Side-chain recognition between a minibinder and a response regulator

A protein surface that mixes nonpolar side chains, exposed backbone and charged groups poses a compound problem: a partner must displace water without leaving polar groups stranded. The site studied here, on a response regulator transcription factor from Nitrospirota, was such a surface, formed from helices and adjoining loops. Its partner was a helical minibinder of 90 residues. All structures and binding effects described here are model predictions, and experiments might show something different.

Target sequence, possibly a single domain of the protein: MKAKKAAQTDKRVDRRSIRARSITEREAAVLRLVALGYENREIAEELGITVKTVGTHRFKIMNKLAFRNVADLIRYAIAMGIAPIEIE

Starting binder sequence: MSLREKARSSFRALVRLTQRFHEVVRNGRRIPRSALEEVERAYATFKRDIRTYGAVGDKSYAANLTEVGDAFFLIAKKYYAASQKFPPNN

Backbone model:
Amino acid sequence: MKAKKAAQTDKRVDRRSIRARSITEREAAVLRLVALGYENREIAEELGITVKTVGTHRFKIMNKLAFRNVADLIRYAIAMGIAPIEIE
Amino acid sequence: MSLREKARSSFRALVRLTQRFHEVVRNGRRIPRSALEEVERAYATFKRDIRTYGAVGDKSYAANLTEVGDAFFLIAKKYYAASQKFPPNN
């Protein structure tokens, strides 16, 4: 393995693209609903999975992308086009 | 309309405005002060609505939606600030 973090400067854009492409469709769906302010139970119902599984997805996303808080997650969702916000 | 539905409605208005700000910045255009004032009013409405719901409703739900709404407002302000570096529209 080459220098693991040495190429972070100009590669930030590339790294975010790679991370966005490596996020599963299930993970993207969870991220979108979190950015819309839904709780784990609501997300579980919408996606047809268990609340425990939603929590696992959220934990993995936060760690994979090194998010510190929900604002980081929301900025990521908006910037990458993962959280389309519809008017109901 | 229930208090929860009212809070969700004002939340969605804040989200829509923030997304519009993102689009304006992405296109390299300046966001006018009046648009920031519109976001500030939407945020004030949201904060009132979520506080009203939280006094009598599900406090965990209210706390979560508040955190997300606060984040959207902060992000909208950052978009506004970033847009001020662009030249005025000609």
């Amino acid at each position: 393995m080459k220098a693991k973090k040495a190429a972070q400067t100009d590669k930030r854009v590339d790294r975010r693209s790679i991370r966005a492409r490596s996020i599963t469709e299930r993970e993207a769906a969870v991220l979108r609903l979190v950015a819309l302010g839904y709780e784990n139970r609501e997300i579980a119902e919408e996606l047809g999975i268990t609340v425990k599984t939603v929590g696992t997805h959220r934990f993995k996303i936060m760690n994979k992308l090194a998010f510190r808080n929900v604002a980081d997650l929301i900025r990521y969702a908006i910037a990458m086009g993962i959280a389309p916000i519809e008017i109901e | 309309m229930s208090l929860r539905e009212k809070a969700r409605s004002s939340f969605r208005a804040l989200v829509r405005l923030t997304q519009r700000f993102h689009e304006v910045v992405r296109n390299g255009r300046r966001i006018p002060r009046s648009a920031l004032e519109e976001v500030e009013r939407a945020y004030a409405t949201f904060k009132r609505d979520i506080r009203t719901y939280g006094a009598v409703g599900d406090k965990s739900y209210a706390a979560n939606l508040t955190e997300v709404g606060d984040a959207f407002f902060l992000i909208a302000k950052k978009y506004y600030a970033a847009s001020q570096k662009f030249p005025p529209n000609n």

The binder faced the target with its first and third helices. Each round made substitutions in the current lead, initially the starting design, and compared the variant with it.

1. Changing binder tyrosine 79 to leucine, in the third helix, made predicted affinity fall sharply. Tyr79 had only grazed target Ile78, yet the leucine variant could not be placed on the target with confidence. So slight a contact did not explain so large a loss, and the tyrosine was kept.

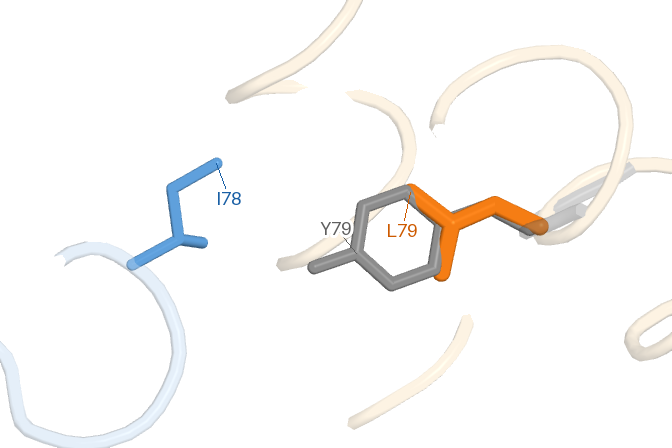
Tyrosine 79 to leucine near target Ile78, with the variant laid onto the earlier pose; in the close-ups the old side chain is gray, the new one orange and target residues blue. Throughout, dashed lines are the polar contacts of just the one model drawn; the text goes by what most predictions agree on, which may be fewer bonds.

2. The substitution of binder arginine 8 to valine, in the first helix, ranked far lower than the current lead. Arg8 had hydrogen-bonded to the backbone of target Leu36 and rested against target Tyr38; with valine, no reliable binding arrangement emerged. Valine is short, cannot make that bond and is a poor helix former, any of which may have mattered. Arg8 stayed.

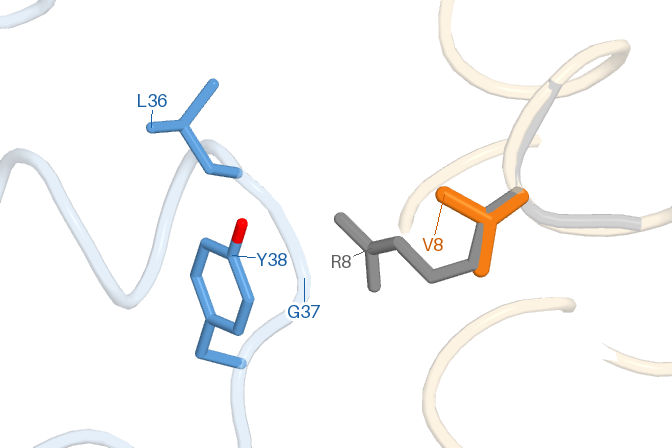
Arginine 8 to valine, with the variant laid onto the earlier pose beside target Leu36, Gly37 and Tyr38.

3. Converting binder phenylalanine 11 to isoleucine was predicted to be very harmful. The ring, on the first helix, had lain against target Leu36, whereas the variant had no dependable position on the target. Both residues are nonpolar, so the cause may have been shape, since isoleucine branches right beside the backbone. The starting design remained the lead.

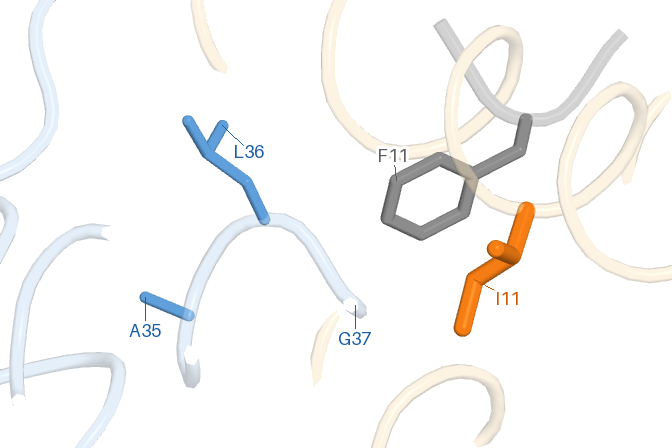
Phenylalanine 11 to isoleucine, shown with target Ala35, Leu36 and Gly37.

4. Two binder substitutions together, histidine 22 to asparagine and isoleucine 75 to leucine, were far inferior by the score. His22, in the first helix, had touched target Ile78, and Ile75, in the third, had leaned on target Ile74 and Arg75. The new complex was too uncertain for contacts to be assigned. This round could not apportion the loss between the two changes, and neither was kept.

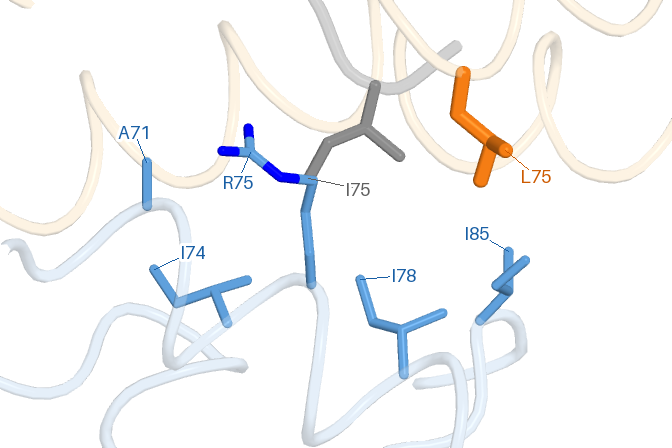
Isoleucine 75 to leucine, shown with target Ala71, Ile74, Arg75 and Ile78.

5. With binder phenylalanine 72 changed to tyrosine, predicted affinity rose greatly. Phe72, in the third helix, had contacted target Ile74. Tyrosine preserved that contact, added others with target Ala35 and Ile78, and formed a hydrogen bond to the backbone of Ala35. Elsewhere, binder Arg16 came to rest on target Ile85. The added hydroxyl probably supplied a partner for a backbone polar group while the ring continued to cover nonpolar surface. This variant became the current lead.

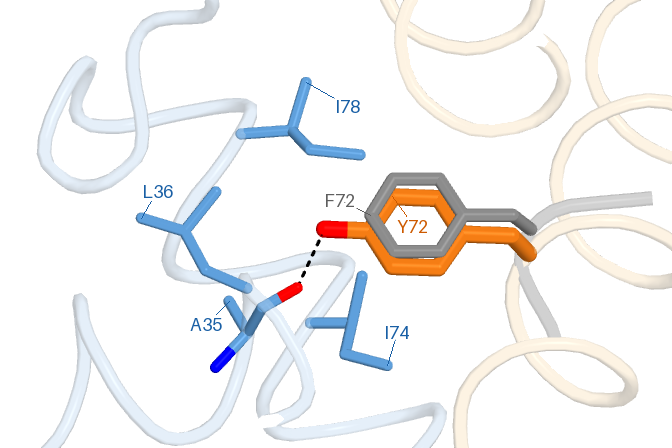
Phenylalanine 72 to tyrosine among target Ala35, Leu36, Ile74 and Ile78.

6. The binder substitutions glutamine 19 to isoleucine and lysine 78 to glutamate together ranked higher. In the first helix, Gln19 had hydrogen-bonded to the backbone of target Ala83 and touched target Ile85; Ile19 instead met target Ile78. In the third helix, Lys78 had lacked a steady partner, whereas Glu78 formed a salt bridge with target Arg75. Nonpolar packing, charge complementarity or both could have produced the gain. Both substitutions joined Tyr72 in the current lead.

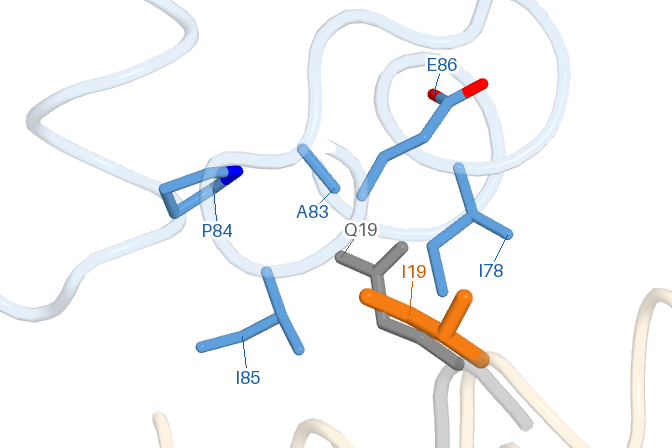
Glutamine 19 to isoleucine, shown with target Ile78, Ala83, Pro84 and Ile85.

7. Changing binder serine 60 to phenylalanine and tyrosine 61 to aspartate left predicted affinity about level. Ser60, early in the third helix, had hydrogen-bonded to target Glu39, while Phe60 found no lasting contact. Tyr61 had lain against target Glu42, and Asp61 put a negative charge near that same carboxylate. Both changes looked unfavorable, so the contacts did not account for the result, although water may have screened the repulsion. The lead was unchanged.

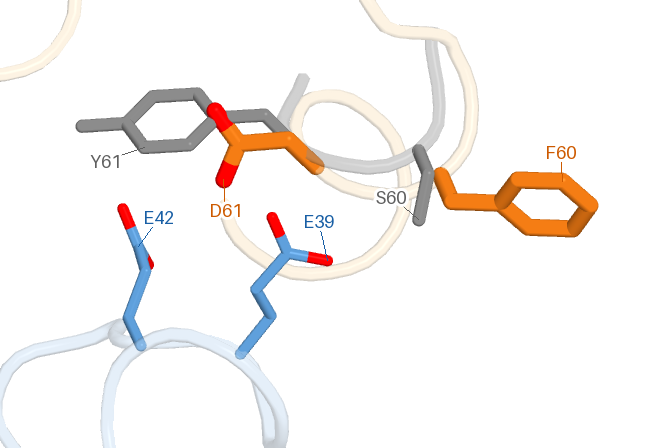
Serine 60 to phenylalanine and tyrosine 61 to aspartate, shown with target Glu39 and Glu42.

8. The substitution of binder leucine 74 to aspartate was predicted to be harmless but brought no gain. Leu74, in the third helix, had merely brushed target Arg75, and Asp74 made no persistent contact. An acid near an arginine evidently did not guarantee a salt bridge, which also depends on reach and direction. Leucine was retained.

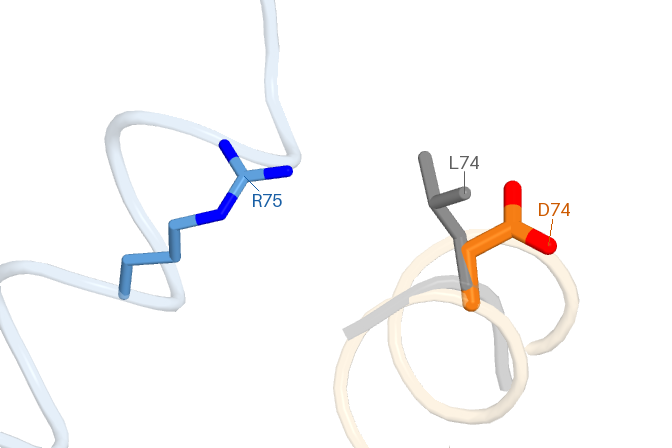
Leucine 74 to aspartate, shown with target Arg75.

9. A variant taking binder phenylalanine 11 to leucine ranked alongside the current lead and did not replace it. Contact with target Leu36 dwindled to a light touch, while binder Tyr61 gained a hydrogen bond to target Glu42. An aromatic ring was thus dispensable here. Leucine may have suited the helix better than the isoleucine of round 3, or the improved lead may simply have been more forgiving.

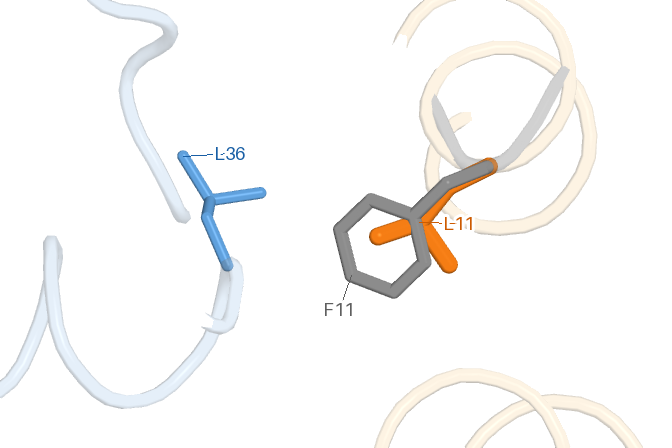
Phenylalanine 11 to leucine beside target Leu36, with the old binder laid onto the new pose.

10. Changing binder arginine 8 to tryptophan was neither superior nor inferior by the score. In the current lead, Arg8 hydrogen-bonded to the backbones of target Leu36 and Gly37 and lay against target Tyr38. Tryptophan kept only the Tyr38 contact, which suggested that this lead could spare those bonds. Because valine had been tried in the starting design, the two replacements were not directly comparable. Arg8 was carried forward.

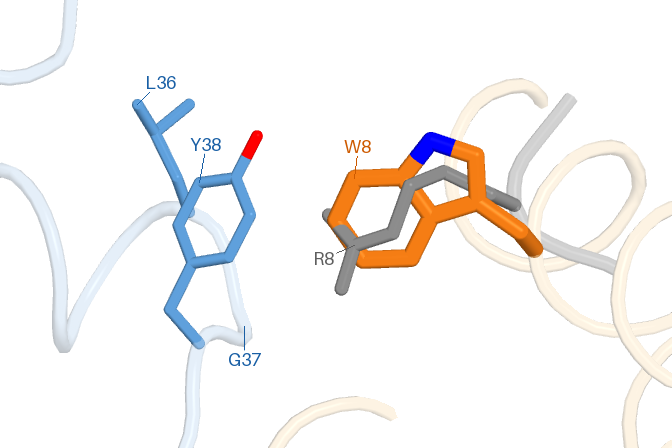
Arginine 8 to tryptophan, shown with target Leu36, Gly37 and Tyr38.

11. When binder valine 68 was changed to tryptophan and isoleucine 75 to methionine, predicted affinity fell steeply. Val68, in the third helix, had sat against target Gly37; Trp68 instead reached target Val34, Ala35, Val70, Leu73 and Ile74. Met75 kept the contacts of Ile75 with target Ala71, Ile74 and Arg75. The first helix changed partners: binder Arg8 left target Leu36, Gly37 and Tyr38 for a salt bridge with Glu42, binder Arg4 paired with target Glu39, and binder Arg12 bonded to the backbone of target Leu36. The bulky indole may have shifted the binder, although a cost from methionine could not be excluded. Both substitutions were dropped.

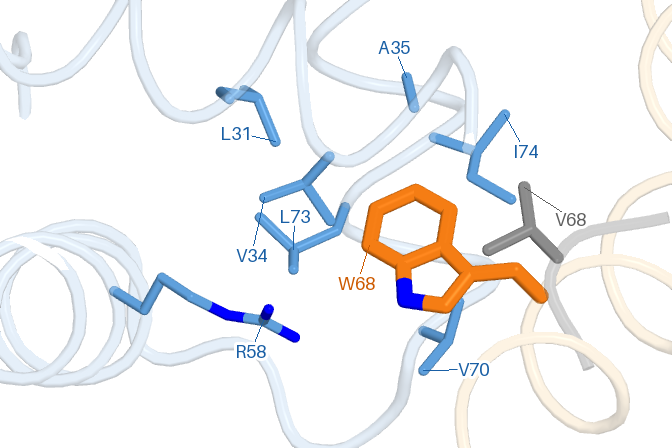
Valine 68 to tryptophan among target Val34, Ala35, Val70, Leu73 and Ile74.

12. The substitution of binder tyrosine 72 to histidine ranked lower. Histidine still hydrogen-bonded to the backbone of target Ala35 and touched target Ile74, but it lost the packing against Ala35. Taken with round 5, this suggested that the position rewarded a polar group and a large ring in combination: phenylalanine lacked the first, and histidine was smaller and less hydrophobic. Tyr72 stayed.

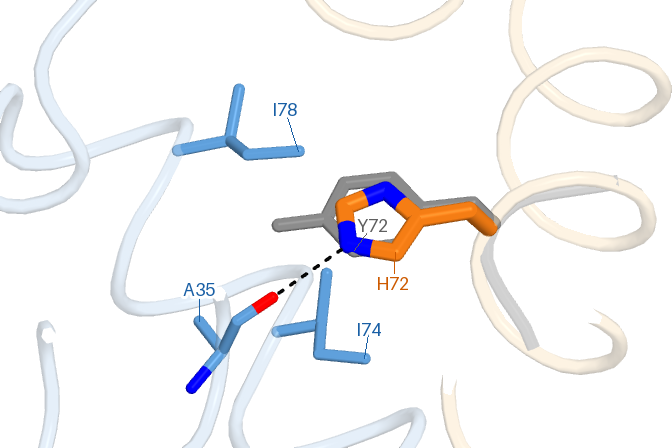
Tyrosine 72 to histidine, shown with target Ala35, Ile74 and Ile78.

13. The binder changes valine 68 to tyrosine and glutamate 78 to aspartate were jointly predicted to be harmless, without displacing the lead. Tyr68 retained contact with target Gly37, extended to target Val34, Ala35, Val70 and Ile74, and hydrogen-bonded to the Val34 backbone. Asp78 preserved the salt bridge with target Arg75. Binder Arg16 and Ile19 also gained contacts with target Pro84 and Ile82, respectively, and binder Tyr61 bonded to target Glu42. A ring could therefore be accommodated at position 68, but the added contacts yielded no net benefit, for reasons they did not reveal.

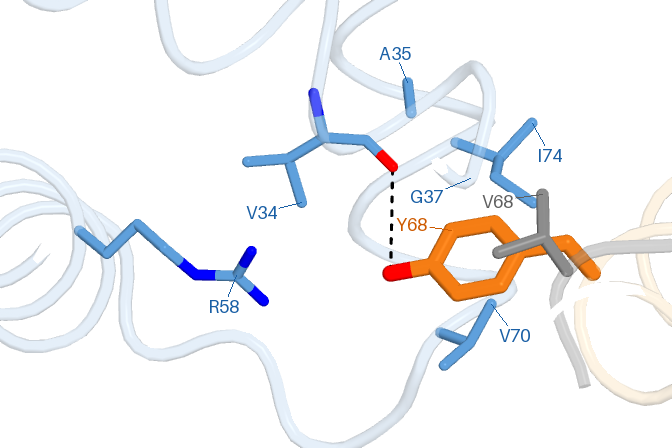
Valine 68 to tyrosine among target Val34, Ala35, Gly37, Val70 and Ile74.

14. Predicted affinity held roughly steady on changing binder arginine 8 to leucine and isoleucine 19 to leucine. Leu19 met target Ile78 as isoleucine had. Leu8 gave up the bonds to target Leu36 and Gly37 and also the Tyr38 contact that tryptophan had preserved. This lead apparently depended little on position 8, so the loss in round 2 may have reflected valine's shape or a more fragile starting interface. Neither leucine was adopted.

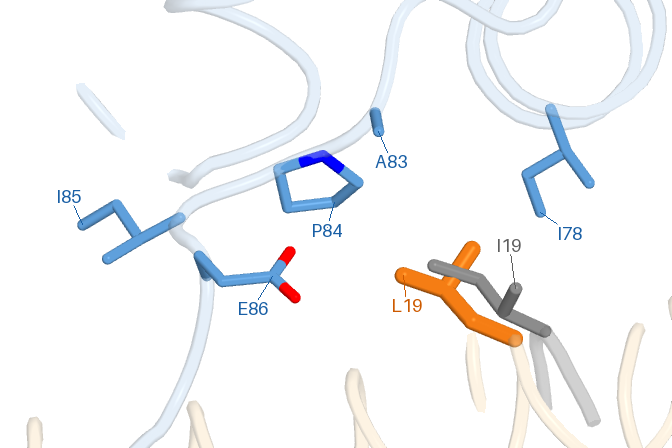
Isoleucine 19 to leucine, shown with target Ile78, Ala83, Pro84 and Ile85.

15. Converting binder leucine 65 to isoleucine, in the third helix, gave a variant about equal by the score. Leu65 had rested on target Gly37, which its isomer only skimmed. Close packing from this position seemed to contribute little, perhaps because binder Asn64 and Val68 also engaged that glycine. The lead kept its leucine.

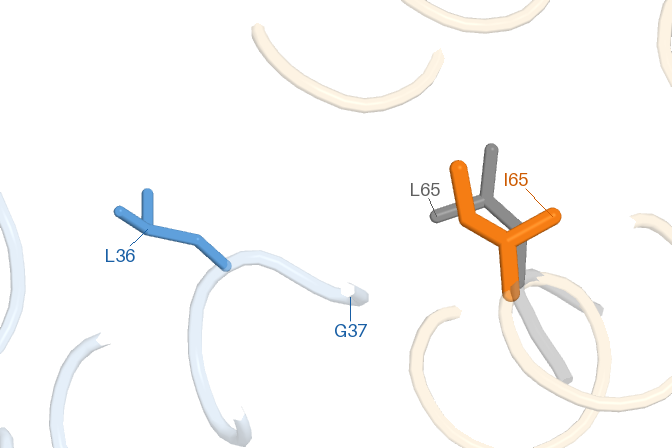
Leucine 65 to isoleucine, shown with target Leu36 and Gly37.

16. The binder substitutions isoleucine 19 to valine and isoleucine 75 to valine ranked about level with the current lead. Val19 still reached target Ile78. Val75 held on to target Ala71 and Arg75 but lost target Ile74, while the binder's own Ala71 gained a contact with target Val70. Shortening each side chain by one carbon apparently left enough nonpolar packing in place. Both isoleucines were retained.

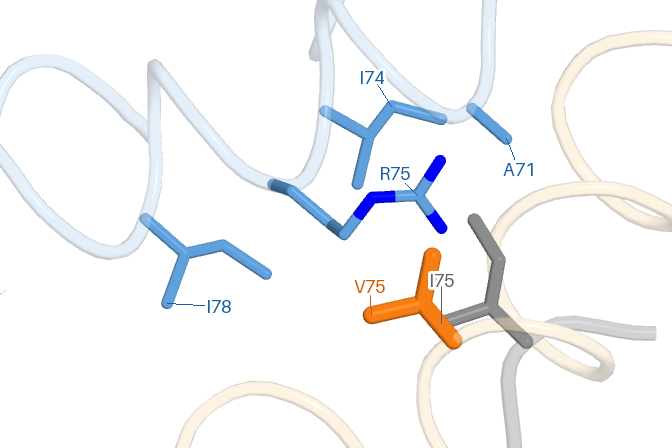
Isoleucine 75 to valine, shown with target Ala71, Ile74, Arg75 and Ile78.

17. Made alone, the change of binder histidine 22 to asparagine was predicted to be harmless, and the lead stayed as it was. Asparagine touched target Ile78 just as histidine had. This cast suspicion on Leu75 for the loss in round 4, but did not settle the matter, because that pair had been tried in the starting design and Leu75 was never examined alone.

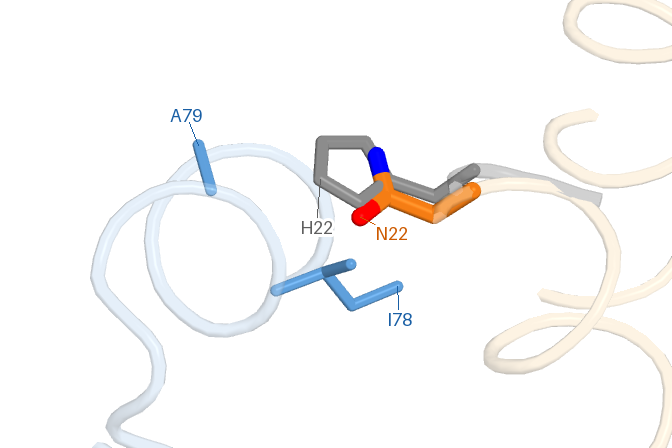
Histidine 22 to asparagine, shown with target Ile78 and Ala79.

The best design overall was the lead established in round 6, which carried glutamine 19 to isoleucine, phenylalanine 72 to tyrosine and lysine 78 to glutamate. It ranked far higher than the start, and its interface was predicted with confidence.

Final binder sequence: MSLREKARSSFRALVRLTIRFHEVVRNGRRIPRSALEEVERAYATFKRDIRTYGAVGDKSYAANLTEVGDAYFLIAKEYYAASQKFPPNN

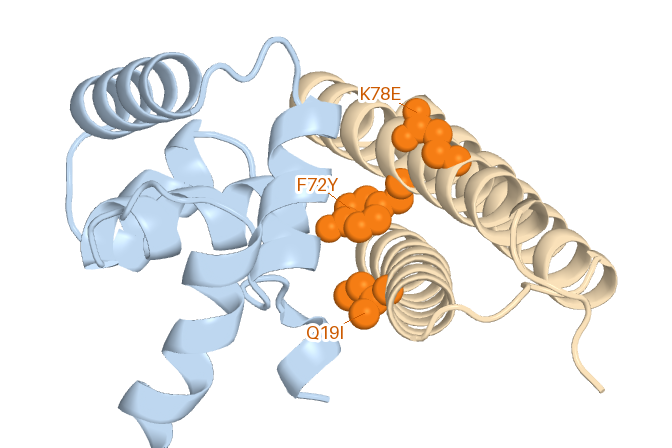
The whole final complex, with the target pale blue, the binder pale orange and the side chains that differ from the start as orange spheres.

The predictions favored a binder that covered the nonpolar surface around target Ile74 and Ile78 while hydrogen-bonding to the nearby backbone. The clearest preference was for tyrosine at binder position 72, which did both and outranked phenylalanine and histidine. An aliphatic residue at position 19, facing target Ile78, and an acid at position 78, facing target Arg75, were favored as a pair. In combined variants, leucine or valine served at the former and aspartate at the latter.

Around these positions, the predictions supported keeping binder Tyr79, isoleucine or valine at 75, and valine or tyrosine at 68. Binder Asn64 bonded to the backbone of target Gly37 but was never varied. The improved lead tolerated the changes tried at binder positions 8, 11, 22, 60, 61, 65 and 74 without profiting from them. The predictions argued against Leu79, Val8 and Ile11, at least in the starting binder, and against the pairs Asn22 with Leu75 and Trp68 with Met75. Overall, they favored side chains matched in size and polarity to their surroundings, and additional contacts alone did not ensure higher predicted affinity.